# Reading an antibody interface on a bacterial nucleotidyltransferase family protein

The most distinctive residue of this site is a lysine. Two acidic side chains from the antibody's VH pair with it, while a neighbouring glutamate on the target pairs with a VH arginine. Around this charged patch lie greasier surfaces, which VH and VL share.

The target is a nucleotidyltransferase family protein from Bacteria, and the binder is an antibody Fv. All structures and outcomes here are computed predictions; none comes from an assay.

Target sequence: MKKDIDQILKTLQNLIPTLKEKYEISSIEVFRSYVNNLQKKNSDLDLLVTFKRTPGLLKYIKLENFLSDSLGIKVDLVMKNSIKPRFRESILSNTIPV

Starting antibody, VH and VL: VH: EVQLQESGPSLVKPSQTLSLTCSVTGDSVSDSRRSWIRKFPGNKLEYMGYIDEIGYTLYHPSLKSRISITRDTSKNQYYLQLNSVTTEDTATYYCASNIDAVWGAGTTVTVSS VL: DIVLTQSPATLSVTPGDSVSLSCRASQSIDNILHWYQQKSHESPRLLIKYASIRESGIPSRFSGSGSGTDFTLSINSVETEDFGMYFCQQAYSSRRTFGGGTKLEIK

Backbone model:
């Protein structure tokens, strides 16, 4: 369990320059609930993202696929500003920033 | 290269409001989570809270009734406001960014009558 | 809140010695622990992130280890510029907390 989160965080840290330059990401975070459930096989990895400029659908899908390929886990990419205001505190207090 | 610099008063009277500014250079203030951290006499550090890329704020529960963190993207600054201060709020105040990897130089604030 | 207990409170050494500083968490925080150095009249400086990843520009004599509740910062062959305060910080919870610090001082 913990070795998977260590590798996920290390891989994401190494990707930050590419993510910022090519995909214009401002921030990326890992949902803590995934960390608590790493023992489950085929679990999606939910990542929370912000952009300097919101990408078009094609670029968004390319980014999600790039992250999935780089991490070896199916990534479900969630935009932070899509979170309804009433849920923001509970959700954002349960993420790990990269 | 991102740099942070705190500014504001060095002396505030009890019951007043402490207001500090963090000036950001090297990126846009909305590019990263921006936090305030303070160090009390005796070297105890306290994480006060942050404002994130979309303007969401999270505050330490002991401060939630008196703290406000805001930003101004046109000035590339973010701010700390701490209401109803007491002598126990005497500390060195730091702004910080990027998983608290980049810190300002700090500004010492004394709360004294 | 997650309490971080640092030990020893003070560590007196001669330059050239190798030392280890301890940080113990009140609950598991996985590897989400960061180490900071603060010298007199300076701001804190990030040394190690996620327990073991050295921040860019940090000398190789600094290393970190641990996971769960027990963490160690190691300094191989202490240099005169290394004296000062060392703090651990957990970022496992959004209510981030710091340890009480270890003072590294010249013997």
């Amino acid at each position: 369990m913990k070795k998977d989160i260590d590798q996920i965080l290390k891989t994401l840290q190494n990707l930050i320059p590419t993510l910022k330059e090519k995909y214009e990401i401002s921030s990326i975070e890992v949902f803590r609930s995934y960390v608590n459930n790493l023992q489950k096989k085929n679990s999606d990895l939910d990542l929370l993202v912000t952009f300097k400029r919101t990408p078009g659908l094609l670029k968004y899908i390319k980014l999600e696929n790039f992250l999935s390929d780089s991490l070896g886990i199916k990534v479900d990419l969630v935009m932070k500003n899509s979170i309804k205001p009433r849920f923001r505190e509970s959700i954002l207090s349960n993420t790990i920033p990269v | 290269e991102v740099q942070l610099q705190e500014s504001g008063p060095s002396l505030v009277k009890p019951s007043q409001t402490l207001s500090l500014t963090c000036s950001v250079t090297g990126d846009s203030v909305s590019d990263s989570r921006r936090s305030w951290i303070r160090k009390f006499p005796g070297n105890k550090l306290e994480y006060m809270g942050y404002i994130d890329e979309i303007g969401y704020t999270l505050y330490h529960p002991s401060l939630k009734s008196r703290i406000s963190i805001t930003r101004d993207t046109s000035k590339n600054q973010y701010y700390l406001q701490l209401n109803s201060v007491t002598t126990e709020d005497t500390a060195t105040y730091y702004c910080a960014s990027n998983i608290d990897a980049v810190w300002g130089a700090g500004t010492t604030v004394t709360v004294s009558s | 809140d997650i309490v971080l207990t640092q030990s020893p409170a003070t560590l007196s050494v001669t330059p050239g010695d190798s030392v280890s500083l301890s940080c113990r968490a009140s609950q598991s925080i996985d590897n989400i622990l960061h180490w900071y150095q603060q010298k007199s009249h300076e701001s804190p400086r990030l040394l190690i992130k996620y327990a073991s990843i050295r921040e860019s520009g940090i000398p190789s004599r600094f290393s970190g280890s641990g996971s769960g509740t027990d963490f160690t910062l190691s300094i191989n062959s202490v240099e005169t510029e290394d004296f000062g305060m060392y703090f651990c910080q957990q970022a496992y919870s959004s209510r981030r907390t710091f340890g009480g610090g270890t003072k590294l001082e010249i013997k």

Numbering runs sequentially along each chain. The lysine is target K80, held by VH D52 and E53; the glutamate is target E29, paired with VH R33. VH I54, Y56 and L58 continue along the target's K80–L92 stretch. VL Y50 reaches target L9 and Q13, and VL Y92 covers target R32. Each design below is compared with the parent sequence, meaning the best design at that point.

## 1. VH E53K with VL S94N

Computed against the parent sequence, VH E53K together with VL S94N is strongly negative for predicted binding. The parent sequence stays as it was.

In CDR-H2, E53 forms a salt bridge with target K80, hydrogen-bonds to S27 and rests against S27 and T50, despite sitting close to the like-charged E29. In CDR-L3, S94 touches target S93. Neither replacement has a reliable modelled position. A likely factor is charge: K53 would put a second positive group near K80. The share owed to S94N can't be separated.

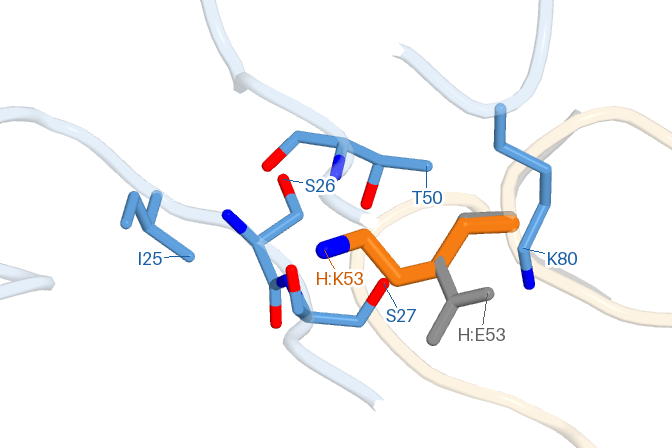
Close-up of VH E53K laid onto the earlier design's pose, with the old side chain gray, the new one orange, and target residues I25, S26, S27, T50 and K80 blue. Throughout, dashed lines are the polar contacts of just the one model drawn; the discussion ignores those that don't recur across predictions.

## 2. VH I54W with VL S28W

The predicted binding verdict for VH I54W plus VL S28W is much worsened, and neither mutation is kept.

I54, in CDR-H2, lies against target K80 and N81, beside the acidic pair that holds the lysine. S28, in CDR-L1, has no steady contact with the target. Both become tryptophan, and the model places neither with confidence. The bulk of W54 may be hard to fit where isoleucine sat, but W28 arrives at the same time and could also be responsible.

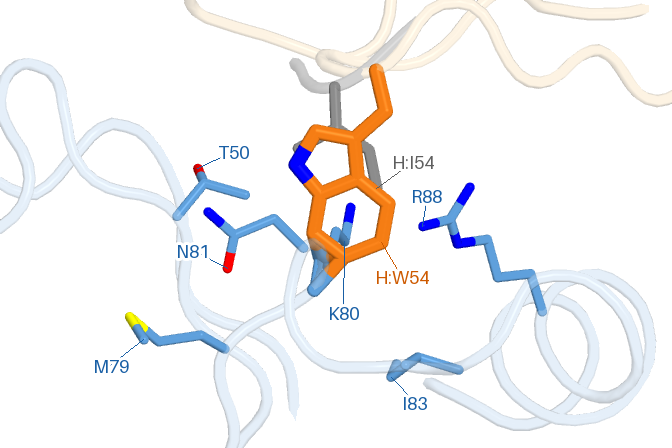
Close-up of VH I54W with target residues T50, M79, K80, N81, I83 and R88.

## 3. VL Y92D

My guess is that VL Y92D greatly weakens binding, since the prediction falls far below the parent sequence. Y92 therefore stays.

This CDR-L3 tyrosine rests against target R32. Aspartate carries a charge opposite to arginine's, which might look attractive on paper, yet the model finds no dependable position for it. This is a single mutation, so the loss belongs to position 92. The probable reason is size: aspartate lacks the broad aromatic face that tyrosine lays over R32.

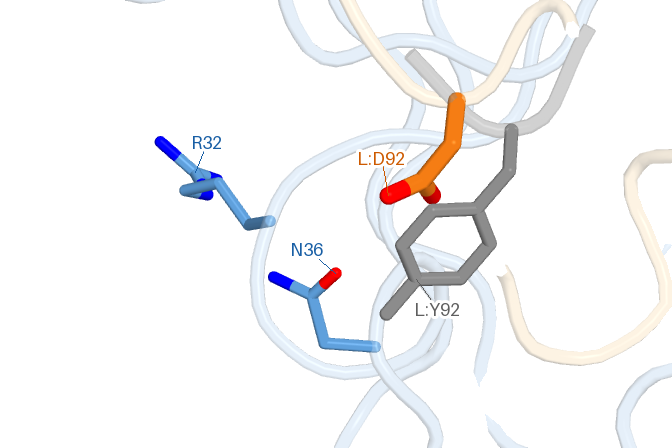
Close-up of VL Y92D with target residues R32 and N36.

## 4. VL N31V with VL A91L

Computed against the parent sequence, VL N31V with VL A91L is positive for predicted binding. Both mutations are carried forward.

N31, in CDR-L1, hydrogen-bonds to target D6 and lies against it. V31 gives up the hydrogen bond but keeps the contact. In CDR-L3, neither A91 nor L91 touches the target steadily. Elsewhere, VH K64 gains a salt bridge with target E89, while VH E53 loses its hydrogen bond to S27 and its closeness to E29. These contacts don't show which mutation helps, or whether both do.

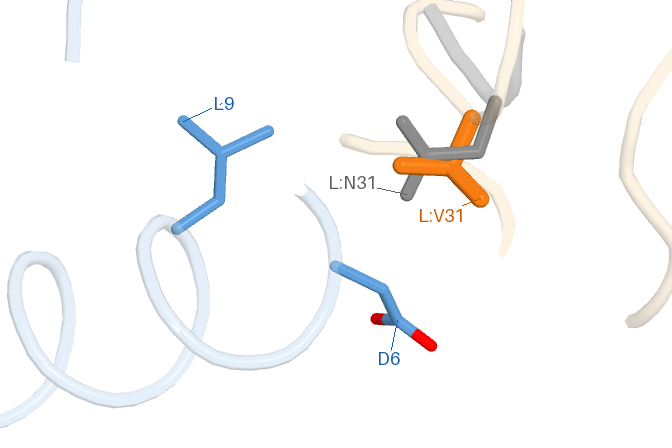
Close-up of VL N31V with target residues D6 and L9.

## 5. VL Y92W

The predicted binding verdict for VL Y92W is improved, and W92 joins the parent sequence.

In the current parent, Y92 lies over target R32, hydrogen-bonds to N36, and makes a further hydrogen bond to R32 through its own backbone. W92 keeps the backbone bond and gives up the one to N36, but its side chain now spreads over R32, V35, N36 and I96. With only this residue changed, the gain is its own. The larger aromatic surface probably outweighs the lost hydrogen bond. VH E53 also regains its hydrogen bond to S27.

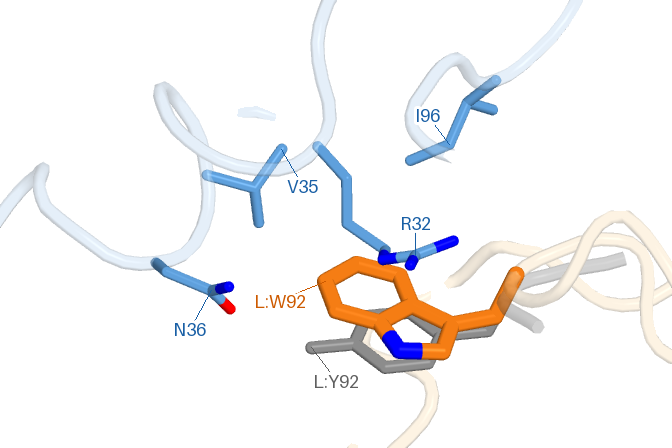
Close-up of VL Y92W with target residues R32, V35, N36 and I96.

## 6. VH I54L with VL S52F

My guess is that VH I54L with VL S52F leaves binding about unchanged, as the prediction sits level with the parent sequence. Neither mutation is kept.

I54 now lies against target K80, N81 and R88. L54 holds K80 and N81, leaves R88 and reaches T50. In CDR-L2, S52 only grazes D6 and K10, whereas F52 rests firmly on both. VH D31 gains a salt bridge with K52, but VH E53 loses its contacts with S27 and T50. The new phenylalanine contact brings no visible net benefit, perhaps because gains and losses offset each other.

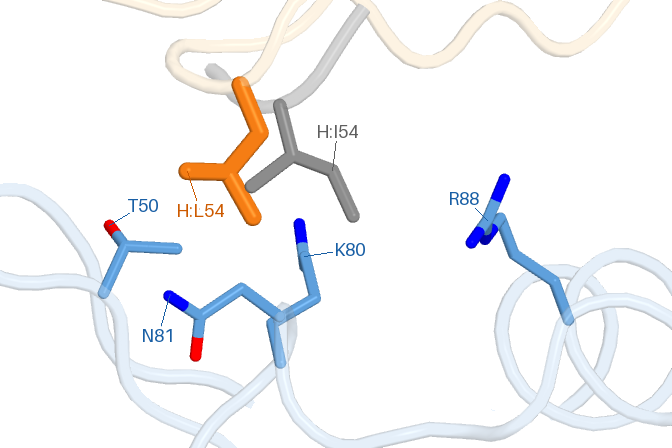
Close-up of VH I54L with target residues T50, K80, N81 and R88.

## 7. VH Y50V

Computed against the parent sequence, VH Y50V is flat for predicted binding, and Y50 is retained.

This tyrosine sits at the start of CDR-H2 and makes only a faint contact with target L92. V50 makes no steady contact at all. So little was at stake directly that a flat result is unsurprising. The surrounding contacts do shift: VH D31 pairs with K52, VH R33 meets P97, and VH E53 trades S27 and T50 for S26.

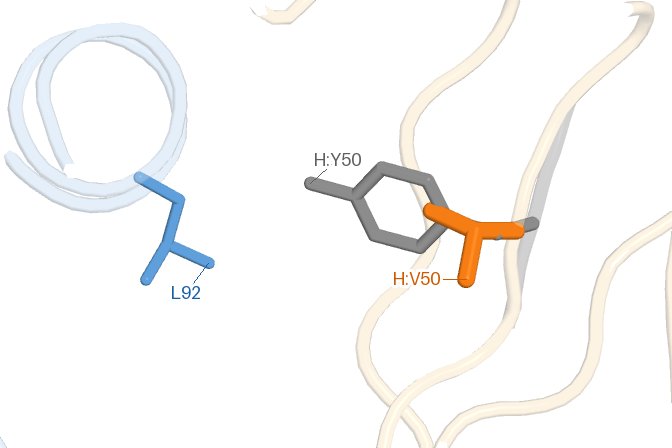
Close-up of VH Y50V with target residue L92.

## 8. VL D30E with VL S93A

The predicted binding verdict for VL D30E with VL S93A is steady, so the parent sequence is unchanged.

D30, in CDR-L1, rests against target V35, and the longer E30 does the same. S93, in CDR-L3, brushes R32, as does A93. The one recorded loss is W92's contact with N36. Both substitutions preserve the local contacts, which probably explains the small effect. An acid beside a valine is not an obvious match, however, and glutamate keeps that acid.

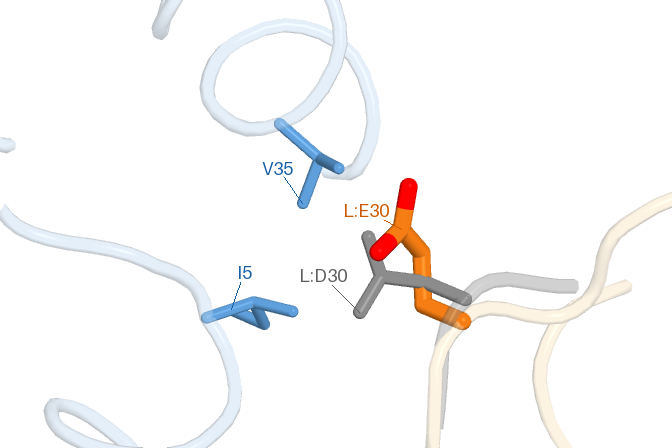
Close-up of VL D30E with target residues I5 and V35.

## 9. VL S94A

My guess is that VL S94A leaves binding about unchanged; the prediction matches the parent sequence, which keeps S94.

S94 sits in CDR-L3 against target S93, and A94 holds the same contact without a hydroxyl. As a single mutation, this suggests that the hydroxyl contributes little to predicted binding. It also shows that position 94 can accept a small nonpolar side chain.

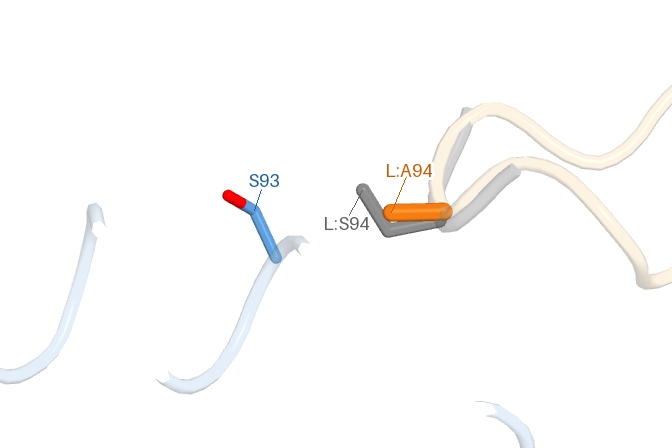
Close-up of VL S94A with target residue S93.

## 10. VL L91A with VL W92Y

Computed against the parent sequence, VL L91A with VL W92Y is negative for predicted binding. Both residues stay as L91 and W92.

Y92 keeps the backbone hydrogen bond and the contact with target R32, but loses W92's reach to V35, N36 and I96. L91 grazes I96 and P97, while A91 grazes R32 instead. VL D30 also leaves V35, although VH D31 gains a salt bridge with K52. The smaller aromatic surface at 92 is a likely contributor, in keeping with the earlier tyrosine-to-tryptophan result, but L91A may share the blame.

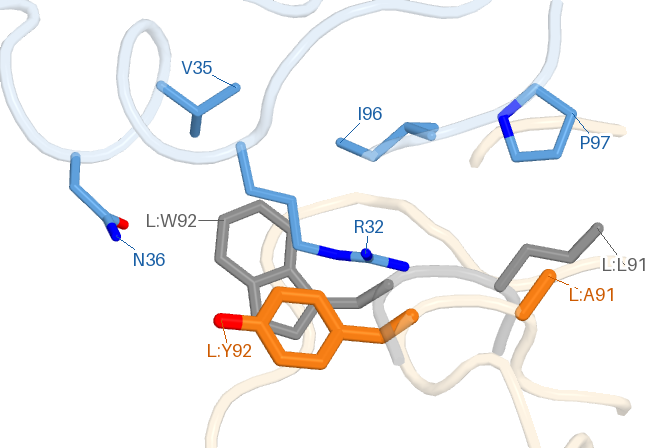
Close-up of VL W92Y and VL L91A with target residues R32, V35, N36, I96 and P97.

## 11. VH D31E with VL S52T

The predicted binding verdict for VH D31E with VL S52T is steady, and neither mutation is adopted.

D31, in CDR-H1, lies against target K52, and E31 does too, with the same negative charge on a longer side chain. In CDR-L2, S52 grazes D6 and K10, while T52 grazes only K10. Preserving the charge and the main contact probably accounts for the flat result.

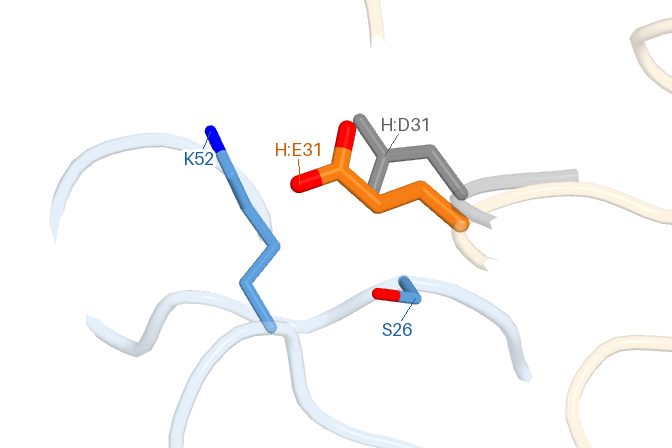
Close-up of VH D31E with target residues S26 and K52.

## 12. VH D31F with VL D30F

My guess is that VH D31F with VL D30F strengthens binding, as the prediction rises above the parent sequence. Both phenylalanines are carried forward.

F31 still lies against target K52, without the acid's charge. F30 still rests on V35, now with an aromatic ring. VH Y56 gains a hydrogen bond to E89, while W92 loses its backbone hydrogen bond to R32. Larger nonpolar surfaces may help at one or both positions, but the pair doesn't reveal which matters more.

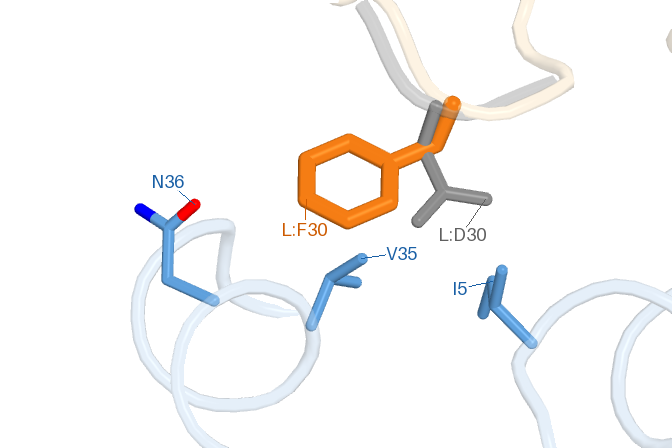
Close-up of VL D30F with target residues I5, V35 and N36.

## 13. VH R33Y with VL L91N

Computed against the parent sequence, VH R33Y with VL L91N is negative for predicted binding. R33 and L91 remain.

R33, in CDR-H1, forms a salt bridge with target E29 while sitting near the like-charged K80. Y33 hydrogen-bonds to both and rests against E29 and P97. N91 keeps L91's faint contacts with I96 and P97. Further away, VH Y56 loses R88 and its hydrogen bond to E89, and VH L58 leaves S93. Losing the positive charge opposite E29 may be costly, but L91N is not excluded as a cause.

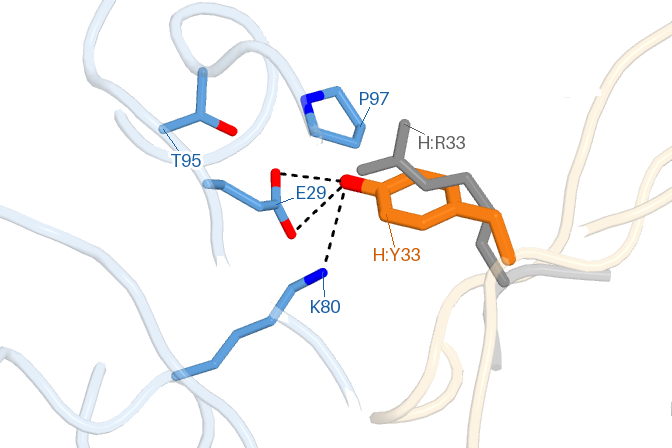
Close-up of VH R33Y with target residues E29, K80, T95 and P97.

## 14. VH L58S with VL Y50E

The predicted binding verdict for VH L58S with VL Y50E is worsened, so both original residues stay.

L58, in CDR-H2, rests against target S93; S58 makes no steady contact. In CDR-L2, Y50 covers L9, Q13 and V98, and its side chain hydrogen-bonds to the backbone of P97. E50 retains only Q13. The pair thus gives up nonpolar surface on both chains, a plausible reason for the decline, though the two losses can't be weighed separately.

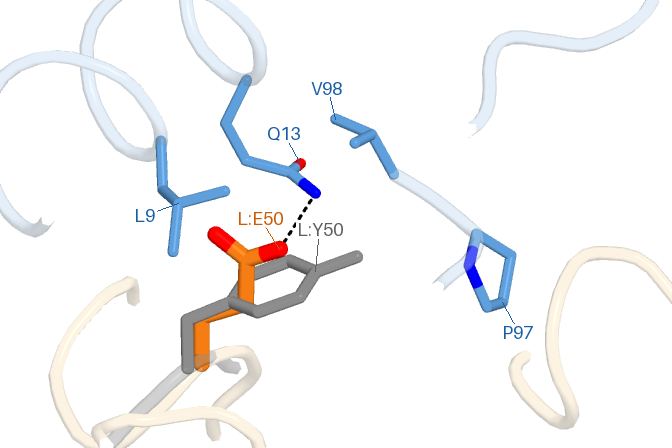
Close-up of VL Y50E with target residues L9, Q13, P97 and V98.

## 15. VL R96K

My guess is that VL R96K leaves binding about unchanged; the prediction is level with the parent sequence, which keeps R96.

R96, at the end of CDR-L3, only skims target P97, and K96 makes no steady contact. The positive charge is preserved. W92 recovers its backbone hydrogen bond to R32, while VL Y50 loses V98. With so little direct contact at 96, a small effect is reasonable.

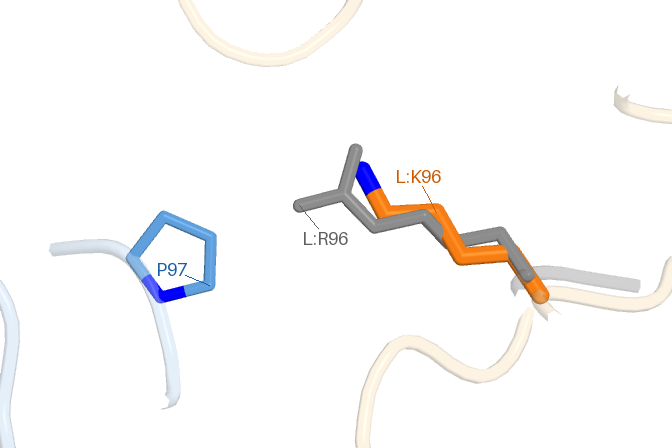
Close-up of VL R96K with target residue P97.

## 16. VH Y56F

Computed against the parent sequence, VH Y56F is flat for predicted binding, and Y56 is retained.

Y56, in CDR-H2, lies across target R88, E89 and L92 and hydrogen-bonds to E89. F56 keeps all three contacts and loses only the hydrogen bond. The aromatic ring therefore seems to matter more than the hydroxyl, although no variant here removes the ring.

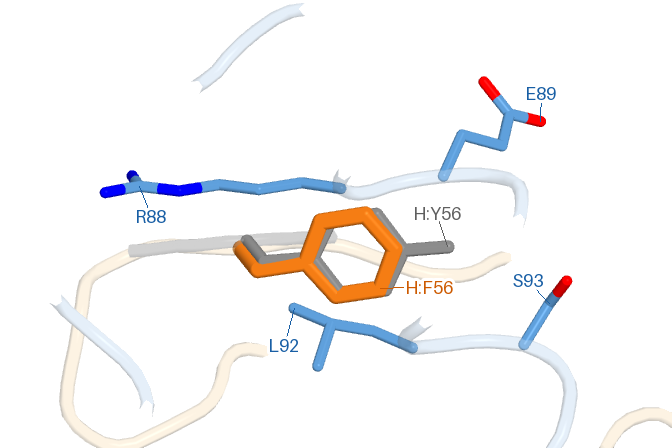
Close-up of VH Y56F with target residues R88, E89, L92 and S93.

## The final design

The best design carries VH D31F and VL D30F, N31V, A91L and Y92W. Its predicted binding is far better than that of the starting antibody, and its modelled interface is confident.

Final antibody, VH and VL: VH: EVQLQESGPSLVKPSQTLSLTCSVTGDSVSFSRRSWIRKFPGNKLEYMGYIDEIGYTLYHPSLKSRISITRDTSKNQYYLQLNSVTTEDTATYYCASNIDAVWGAGTTVTVSS VL: DIVLTQSPATLSVTPGDSVSLSCRASQSIFVILHWYQQKSHESPRLLIKYASIRESGIPSRFSGSGSGTDFTLSINSVETEDFGMYFCQQLWSSRRTFGGGTKLEIK

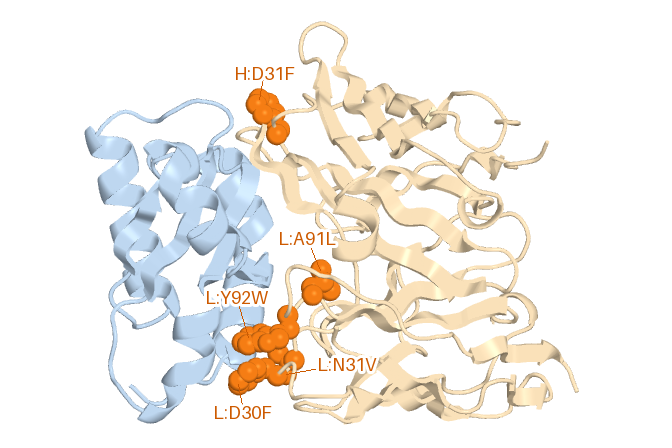
The whole final complex, with the target pale blue, the binder pale orange, and the side chains that differ from the start shown as orange spheres.

## What this target wants from a binder

The predictions favor a broad aromatic side chain at VL 92, over target R32, V35, N36 and I96. This is the best-supported lesson: tryptophan beats tyrosine in a single mutation, and aspartate alone is far worse. Nearby, phenylalanine at VL 30 and VH 31 is favored as a pair, while versions that keep the acid are flat. Valine at VL 31 and leucine at VL 91 also arrive together, so their separate values remain open.

Around target K80 and E29, the predictions favor keeping acid at VH 53 and arginine at VH 33. Their replacements do worse, though always alongside a VL mutation. VH D52 also pairs with K80 but is never varied. At VH 54, a mid-sized nonpolar residue looks suitable: leucine holds level, whereas tryptophan appears only in a much weaker pair.

VH L58 and VL Y50 seem worth keeping for their nonpolar contact, with the caution that they are tested only together. VH Y56 can lose its hydroxyl, VL S94 can become alanine, and VH Y50 and VL R96 tolerate the single changes tried.

What to avoid is a small acid at VL 92 and, more tentatively, lysine at VH 53, tryptophan at VH 54, and polar or charged replacements for VH L58 and VL Y50.